Nanobody design against a bacterial cytoplasmic protein

The target was a bacterial protein annotated as "Cytoplasmic protein", possibly a single domain of it.

Target sequence: MIESKEVATKISELMLNIGKELNESVFLVQEQCSESEFFIYRRQVGIIMGNILLDVLNPLYEKHADLKPRELK

Starting nanobody sequence: EVQLQASGGGLVQAGGSLRLSCAASGRTDDLLLMAWFRQAPGKEREFVTAILLSSGSTSYTDSVKGRFTISRDNAKNTVYLEMNSLKPEDTAVYYCATTDNFRNFNFDSESAYDYWGQGTQVTVSS

Predicted complex (target, then binder):
């Protein structure tokens, strides 16, 4: 658990941006690769994003609740 | 295609315990995250807990921390919700949900989940 709020803010921003870029890469593969390649790649990315979420972001936000992004509607 | 079957609900006295099950069938190899939501009468459906199927990492809404435990049995494609120290305010229909695709990190939102079970009723009397 990162105690520094300043560092936690930077890590949160980094991880959210990584998630965005990972999603964009899945879209690229969907548009330009075979259907079987797409499903394999999306699964691999999903595992990575899940680890970022529950192993990095969730523990970070339990310590620094005010950093958690607002829920999208 | 994934089908979810929730079971284990019932009537219990306050302070009691229940264990819910959510069994997944169909194309389960790609599932990433399993969650429980609940909907009390007259209220919106709310997040209760989630488990990452690859690592077993968990998250809980504050009102159930220390009382509820989510767990998984990968061999049976099943997750469990062990509910202890139940309160009347836990009365709700409990839904399990899952997804094989992340679009964002909003795991506590209904929109993160593509597949839903039919729900199981939990009633906690005082």
């Amino acid at each position: 658990m990162i105690e520094s709020k300043e560092v936690a803010t930077k890590i949160s921003e980094l991880m959210l941006n990584i998630g965005k870029e990972l999603n964009e890469s899945v879209f690229l593969v969907q548009e330009q690769c075979s259907e079987s390649e797409f499903f394999i790649y999306r699964r691999q990315v999903g595992i990575i994003m899940g680890n970022i979420l529950l192993d990095v972001l969730n523990p970070l936000y339990e310590k620094h609740a005010d950093l958690k992004p607002r829920e999208l509607k | 295609e994934v089908q979810l079957q929730a079971s284990g609900g019932g009537l219990v006295q306050a302070g009691g315990s229940l264990r819910l099950s959510c069994a997944a069938s169909g194309r389960t190899d790609d599932l990433l995250l399993m969650a429980w939501f609940r909907q009390a009468p007259g209220k919106e459906r709310e997040f209760v807990t989630a488990i990452l199927l690859s690592s077993g990492s968990t998250s809980y809404t504050d009102s159930v921390k220390g009382r509820f435990t989510i767990s998984r049995d990968n061999a049976k494609n099943t997750v469990y919700l062990e509910m202890n120290s139940l309160k009347p305010e836990d009365t709700a229909v409990y839904y399990c949900a899952t997804t094989d695709n992340f679009r964002n990190f909003n795991f506590d939102s209904e929109s993160a989940y593509d597949y839903w079970g039919q729900g199981t009723q939990v009633t906690v009397s005082s």

All structures and binding effects described here were computed, not measured.

The first step was Phe102Met, in the binder's CDR3 (numbered sequentially, without an antibody scheme). As long as it was included, the binder was predicted to outbind the starting design. The phenylalanine had lain against the target's helical Gly46, Met49, Gly50 and Leu53, whereas methionine touched Gly46 and Met49. Contacts with target Asn23 and Glu71 were also lost elsewhere, so added contact did not explain the gain. A flexible hydrophobic chain may have fitted this surface more easily than a rigid ring. The edit was kept.

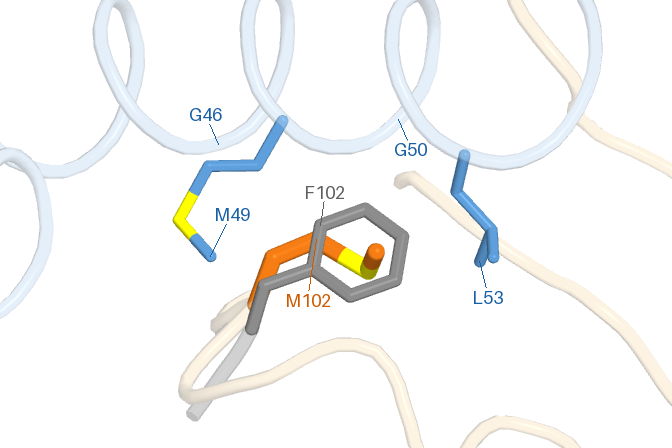
Phe102Met beside target Gly46, Met49, Gly50 and Leu53, with the old side chain in gray, the new one in orange and target residues in blue. The close-ups each come from a single predicted structure, whose polar contacts are dashed; a bond that most other predictions lack is treated as absent in the text.

Next came Thr58Ile in CDR2, which was expected to come out level with the best design so far. Threonine had only grazed target Leu54 and Asn58, and isoleucine only grazed Leu54, so the added hydrophobic bulk apparently had little to rest on. Thr58 stayed.

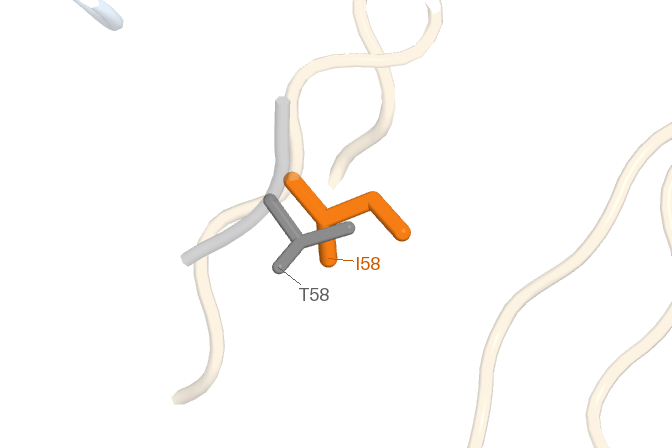
Thr58Ile, with no target residue near enough to be drawn.

The Leu33Ala variant, edited in CDR1, likely engaged the target less well in the model and was dropped. Leucine had made only marginal contact with target Leu54, yet with alanine no reliable bound arrangement emerged. The leucine may have supported the binder's own loops, though the contacts could not establish this.

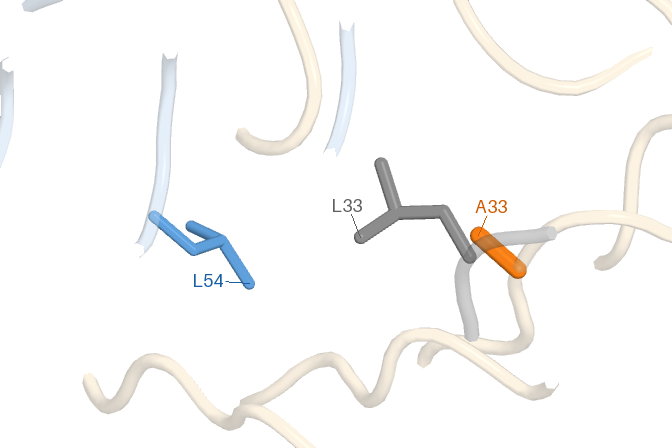
Leu33Ala with target Leu54.

Introduced into CDR3, Asp108Val improved the predicted affinity. Aspartate had formed a salt bridge with target Lys68 in the starting design, but by now hardly reached it. Valine packed against target Leu72 instead, while binder Asn106 shifted from Leu72 to Glu71. Exchanging an underused charge for a hydrophobic contact plausibly accounted for the gain, and Val108 was carried forward.

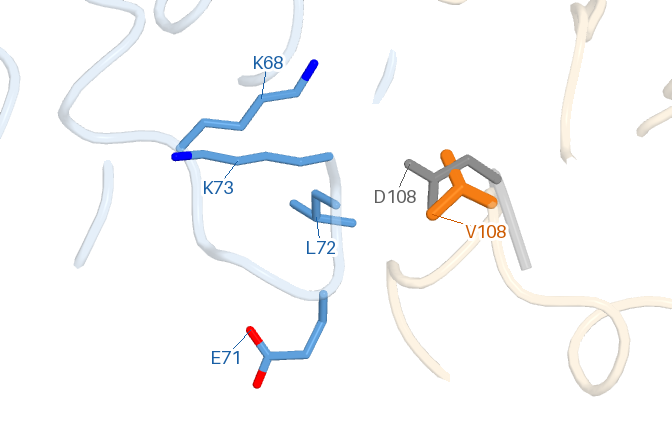
Asp108Val with target Lys68, Glu71, Leu72 and Lys73.

The following step combined Ser54Ala and Ser57Arg in CDR2 with Phe107Ile in CDR3, and together they improved the modelled affinity. Ser54 had brushed target Ile47 and Asn51, while alanine held no persistent contact. Ser57 had packed on target Leu54 and hydrogen-bonded to Asp55. Arginine kept the packing, bonded to the Leu54 backbone and formed a salt bridge with Asp55. Ile107 retained phenylalanine's contact with target Leu53 but gave up Leu72. This step alone could not divide the credit, and all three edits were kept.

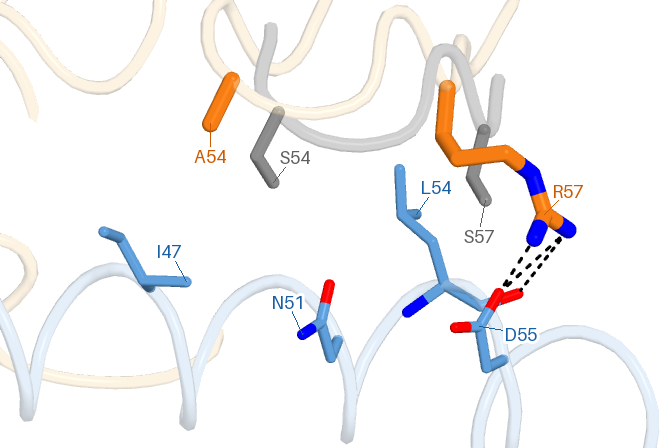
Ser57Arg and Ser54Ala with target Ile47, Asn51, Leu54 and Asp55.

With the reversion Arg57Ser, the binder was predicted to track the best design so far closely. Serine still packed on target Leu54, but the backbone hydrogen bond and the salt bridge with Asp55 disappeared. Those bonds evidently added little, perhaps because water competed for them, which pointed to Ala54, Ile107 or both as the source of the previous gain. Arg57 remained.

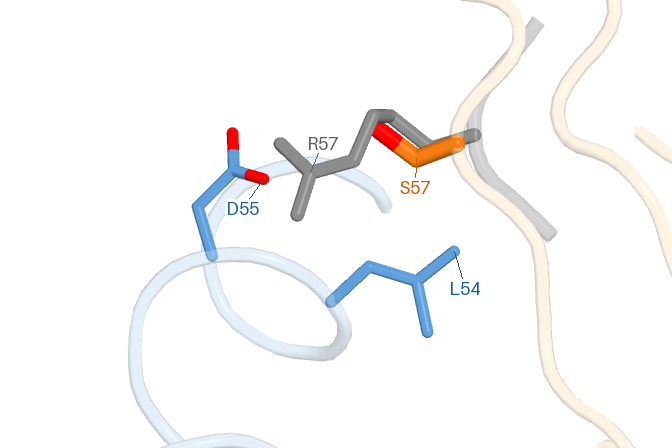
Arg57Ser with target Leu54 and Asp55.

Phe105Trp, in CDR3, was expected to come out far behind the best design so far. Phenylalanine sat in a hydrophobic pocket formed by the target's Leu16, Gly19, Met49, Ile52, Leu53, Leu57 and Leu72. Tryptophan touched the same residues, but binder Met102 slipped from Gly50 and Leu53 toward Gly46. The larger ring probably overfilled the pocket and disturbed the loop, so Phe105 was retained.

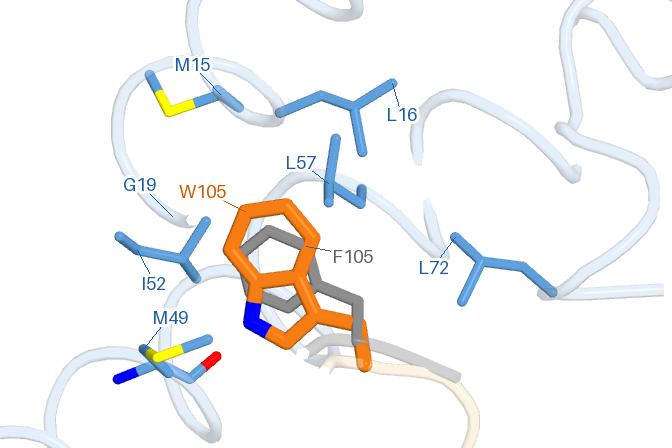
Phe105Trp among target Met15, Leu16, Gly19, Met49, Ile52, Leu57 and Leu72.

The Ile107Leu variant's predicted engagement with the target faded. Both isomers packed on target Leu53, and the contact that went missing was a distant one, between the backbone of binder Asp30 and target Arg43. Isoleucine branches closer to the backbone and may have held CDR3 in a better shape, but the contacts offered no clear explanation. Ile107 stayed.

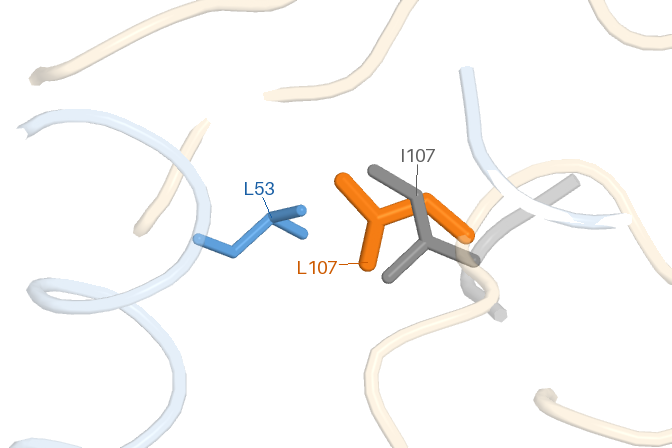
Ile107Leu with target Leu53.

Placed in the binder, Met102Gln severely compromised the computed affinity and was discarded. Methionine had been covering target Met49, Gly50 and Leu53, whereas glutamine reached only Met49, and the bond from binder Asp30 to target Arg43 was lost again. The two side chains are similar in length, so the likely problem was a polar amide on a nonpolar surface with no partner for its hydrogen bonds.

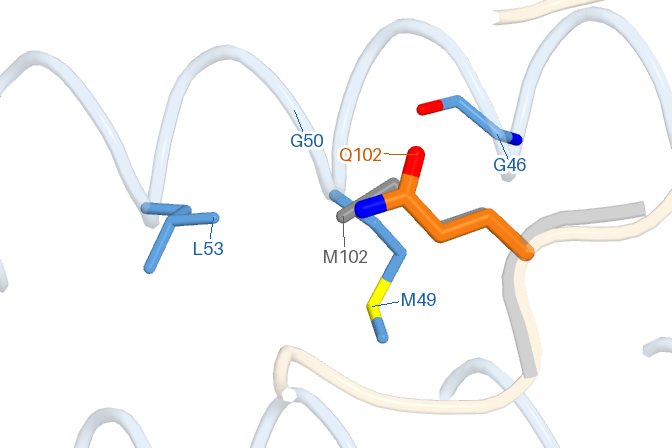
Met102Gln with target Gly46, Met49, Gly50 and Leu53.

Asn106Ala, also in CDR3, improved the predicted affinity for the target. Asparagine had hydrogen-bonded to the backbone of target Glu71 and packed on Leu72, while alanine scarcely touched either. Elsewhere, binder Arg57 gained packing against target Asp55. A small side chain may have let the loop settle better, outweighing the lost bond. This variant became the best design so far.

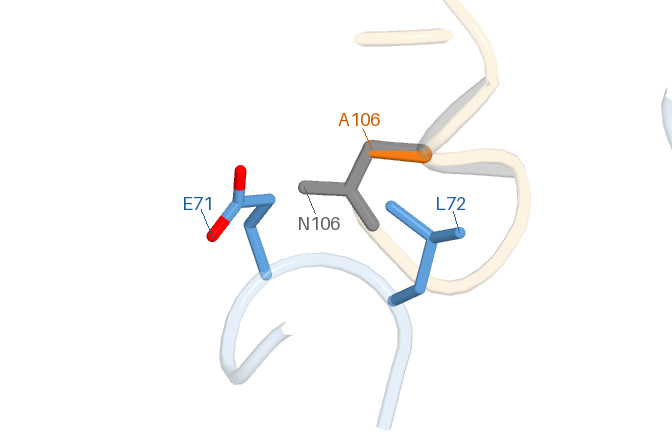
Asn106Ala with target Glu71 and Leu72.

With Leu33Ile included, the binder was expected to perform much like the best design so far. Neither residue held a lasting contact with the target. Tolerance of isoleucine, after the loss with alanine, fitted the idea that this position needed hydrophobic bulk to support the binder itself. Leu33 was left in place.

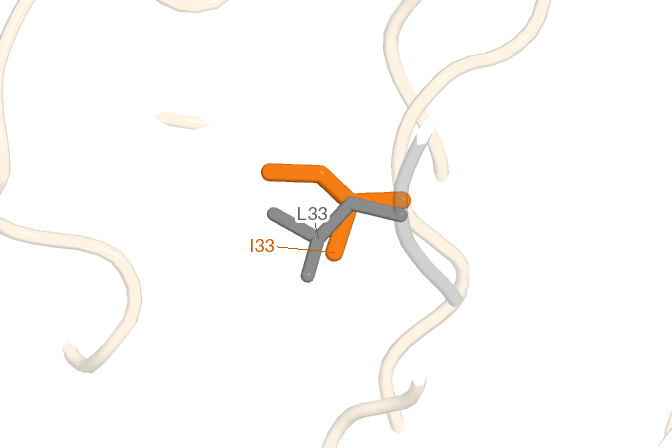
Leu33Ile, with no target residue close enough to appear.

Asp29Ser, in CDR1, came out level with the best design so far in the predictions. Both side chains only skimmed target Arg43, so removing the negative charge broke no established salt bridge. The edit was not adopted.

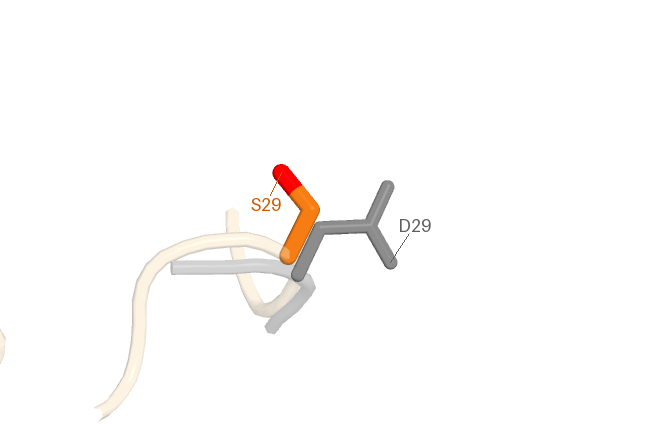
Asp29Ser, with no target residue within drawing range.

The Arg103Gly variant's modelled engagement likely remained steady. This CDR3 arginine had lightly touched target Asn23 and Met49, and glycine formed a hydrogen bond to Asn23 through its backbone. The long side chain seemed dispensable, but removing it brought no advantage, and Arg103 stayed.

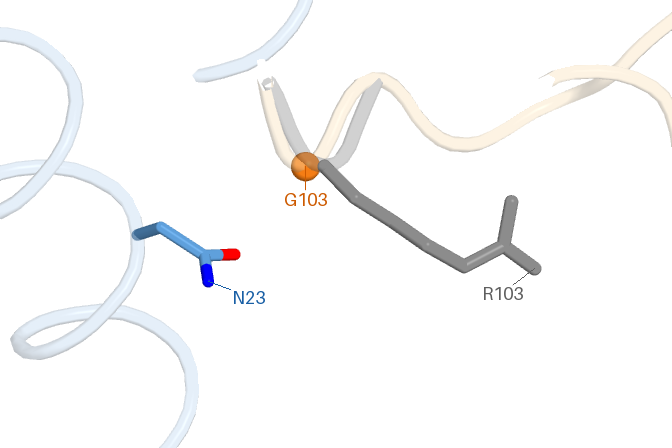
Arg103Gly with target Asn23.

Introduced into CDR1, Leu31Asp conserved the predicted affinity. Leucine had been at the fringe of target Arg43, and aspartate bonded to that residue through its backbone without forming a salt bridge. Such a bond needs no particular side chain, which may be why the new charge made no difference. Leu31 was retained.

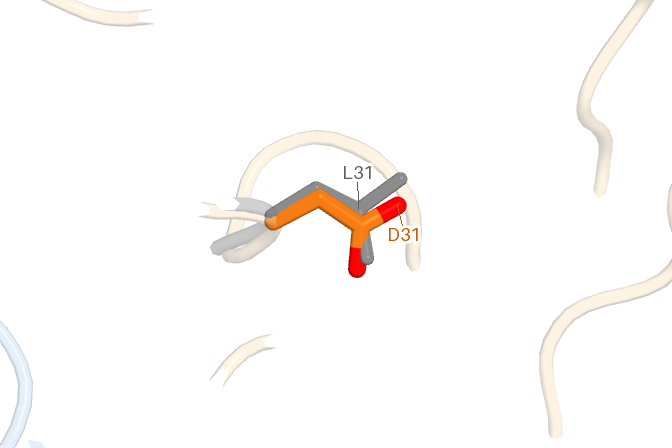
Leu31Asp, with no target residue near enough to be shown.

Ala106Gln weakened the computed affinity for the target. Where alanine had made little contact, glutamine hydrogen-bonded to the backbone of target Glu71 and packed on Glu71 and Leu72, but binder Val108 lost its hold on Leu72. Both amides tried here had fared worse than alanine despite touching more of the target, suggesting that a longer polar side chain interfered with the loop's fit. Ala106 stayed.

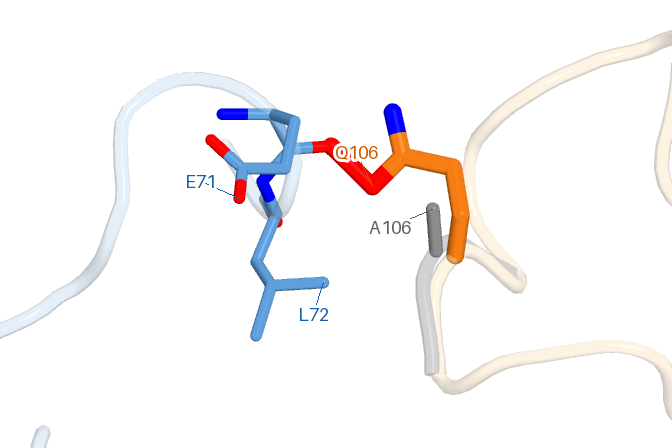
Ala106Gln with target Glu71 and Leu72.

As long as it carried Asn101His in CDR3, the binder was predicted to stay close to the best design so far. Histidine packed on target Arg42 as asparagine had, and binder Leu32 picked up a contact with target Ile47. Either polar side chain appeared adequate beside the arginine, and the edit was not taken forward.

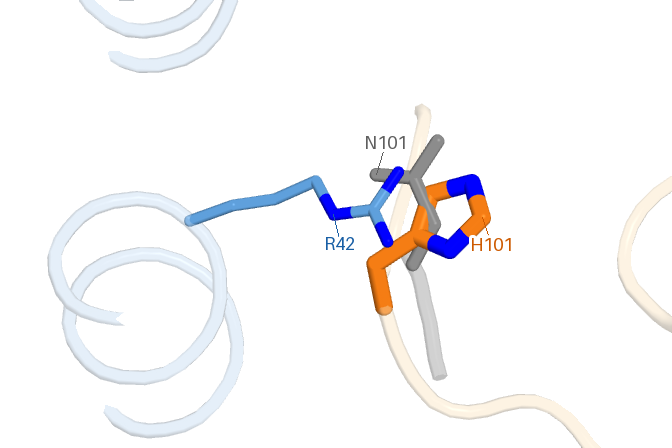
Asn101His with target Arg42.

Thr58Ser in CDR2 and Ala112Leu in CDR3 were made together, and the pair was expected to come out ahead of the best design so far. Serine, like threonine, only grazed target Leu54, and neither residue at binder position 112 had a stable target contact. Elsewhere, the backbone of binder Asp100 gained a hydrogen bond to target Arg42, while contacts with Arg43, Asp55 and Leu53 were lost. The benefit may have come indirectly through loop shape and could not be assigned to either edit. Both were kept.

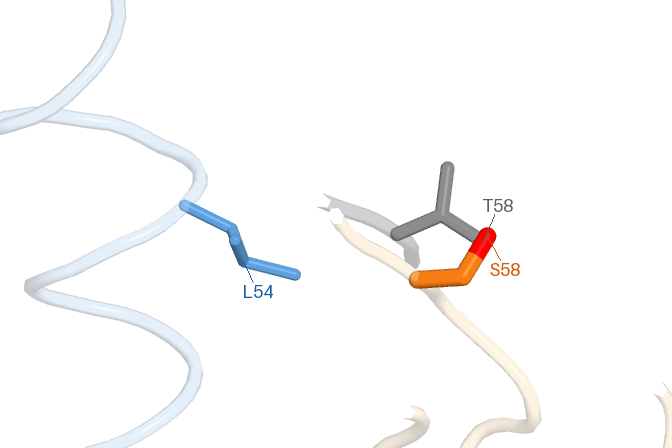
Thr58Ser with target Leu54.

The variant combining Met102Phe and Ala106Tyr showed a steep fall in predicted engagement. Phenylalanine added target Gly46 to methionine's contacts with Met49 and Gly50, and tyrosine packed on Glu71 and Leu72, which alanine had hardly reached. Binder Asp30 gained a salt bridge with target Arg43, but binder Phe105 lost Leu72, Ala54 lost Ile47, and Asp100 lost its backbone bond to Arg42. The two rings may have crowded CDR3 out of position. This agreed with earlier results at both sites, though their shares were not separated, and neither edit was kept.

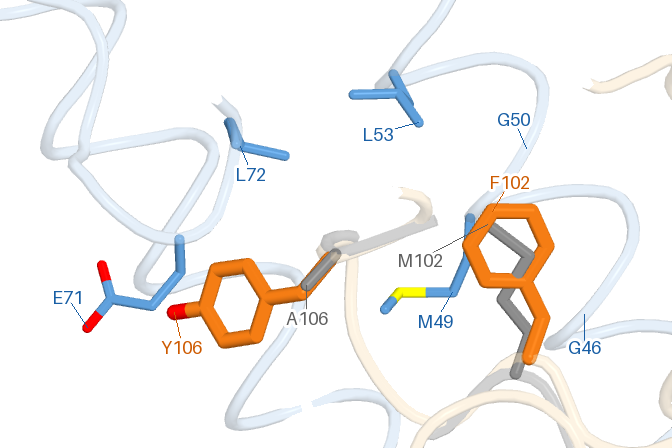
Met102Phe and Ala106Tyr with target Gly46, Met49, Gly50, Leu53, Glu71 and Leu72.

The best design overall carried Ser54Ala, Ser57Arg, Thr58Ser, Phe102Met, Asn106Ala, Phe107Ile, Asp108Val and Ala112Leu. It was predicted to bind far better than the starting nanobody, with a confidently modelled interface.

Final sequence: EVQLQASGGGLVQAGGSLRLSCAASGRTDDLLLMAWFRQAPGKEREFVTAILLASGRSSYTDSVKGRFTISRDNAKNTVYLEMNSLKPEDTAVYYCATTDNMRNFAIVSESLYDYWGQGTQVTVSS

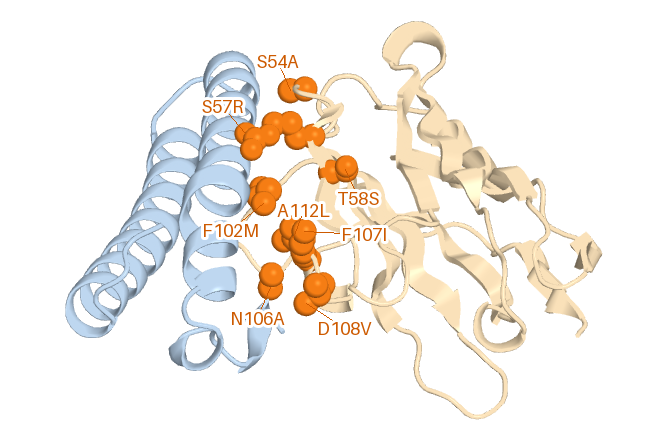
The final complex, with the target in pale blue, the binder in pale orange and side chains that differ from the start as orange spheres.

The predictions favored a binder that covered the target's hydrophobic helical face with well-fitted nonpolar side chains, mainly from CDR3. Binder Phe105 filled the pocket lined by target Leu16, Met49, Ile52, Leu53 and Leu57. Around it, the preferred residues were a flexible methionine at 102 over target Met49 and Gly50, a small alanine at 106, isoleucine at 107 on target Leu53, and valine at 108 on target Leu72. Binder Leu32, Leu52 and Ala54 extended the contact along the helix, and position 33 appeared to need a bulky aliphatic residue for support.

Polar contacts with target Arg42, Arg43 and Asp55 bordered this patch, but single edits at binder positions 29, 31, 57 and 101 changed little, as did removing the side chain at 103. The predictions argued against tryptophan at 105, glutamine or a return to phenylalanine at 102, larger polar residues at 106, leucine at 107 and alanine at 33. Throughout, they favored side chains of suitable size and shape over those that simply touched more of the target.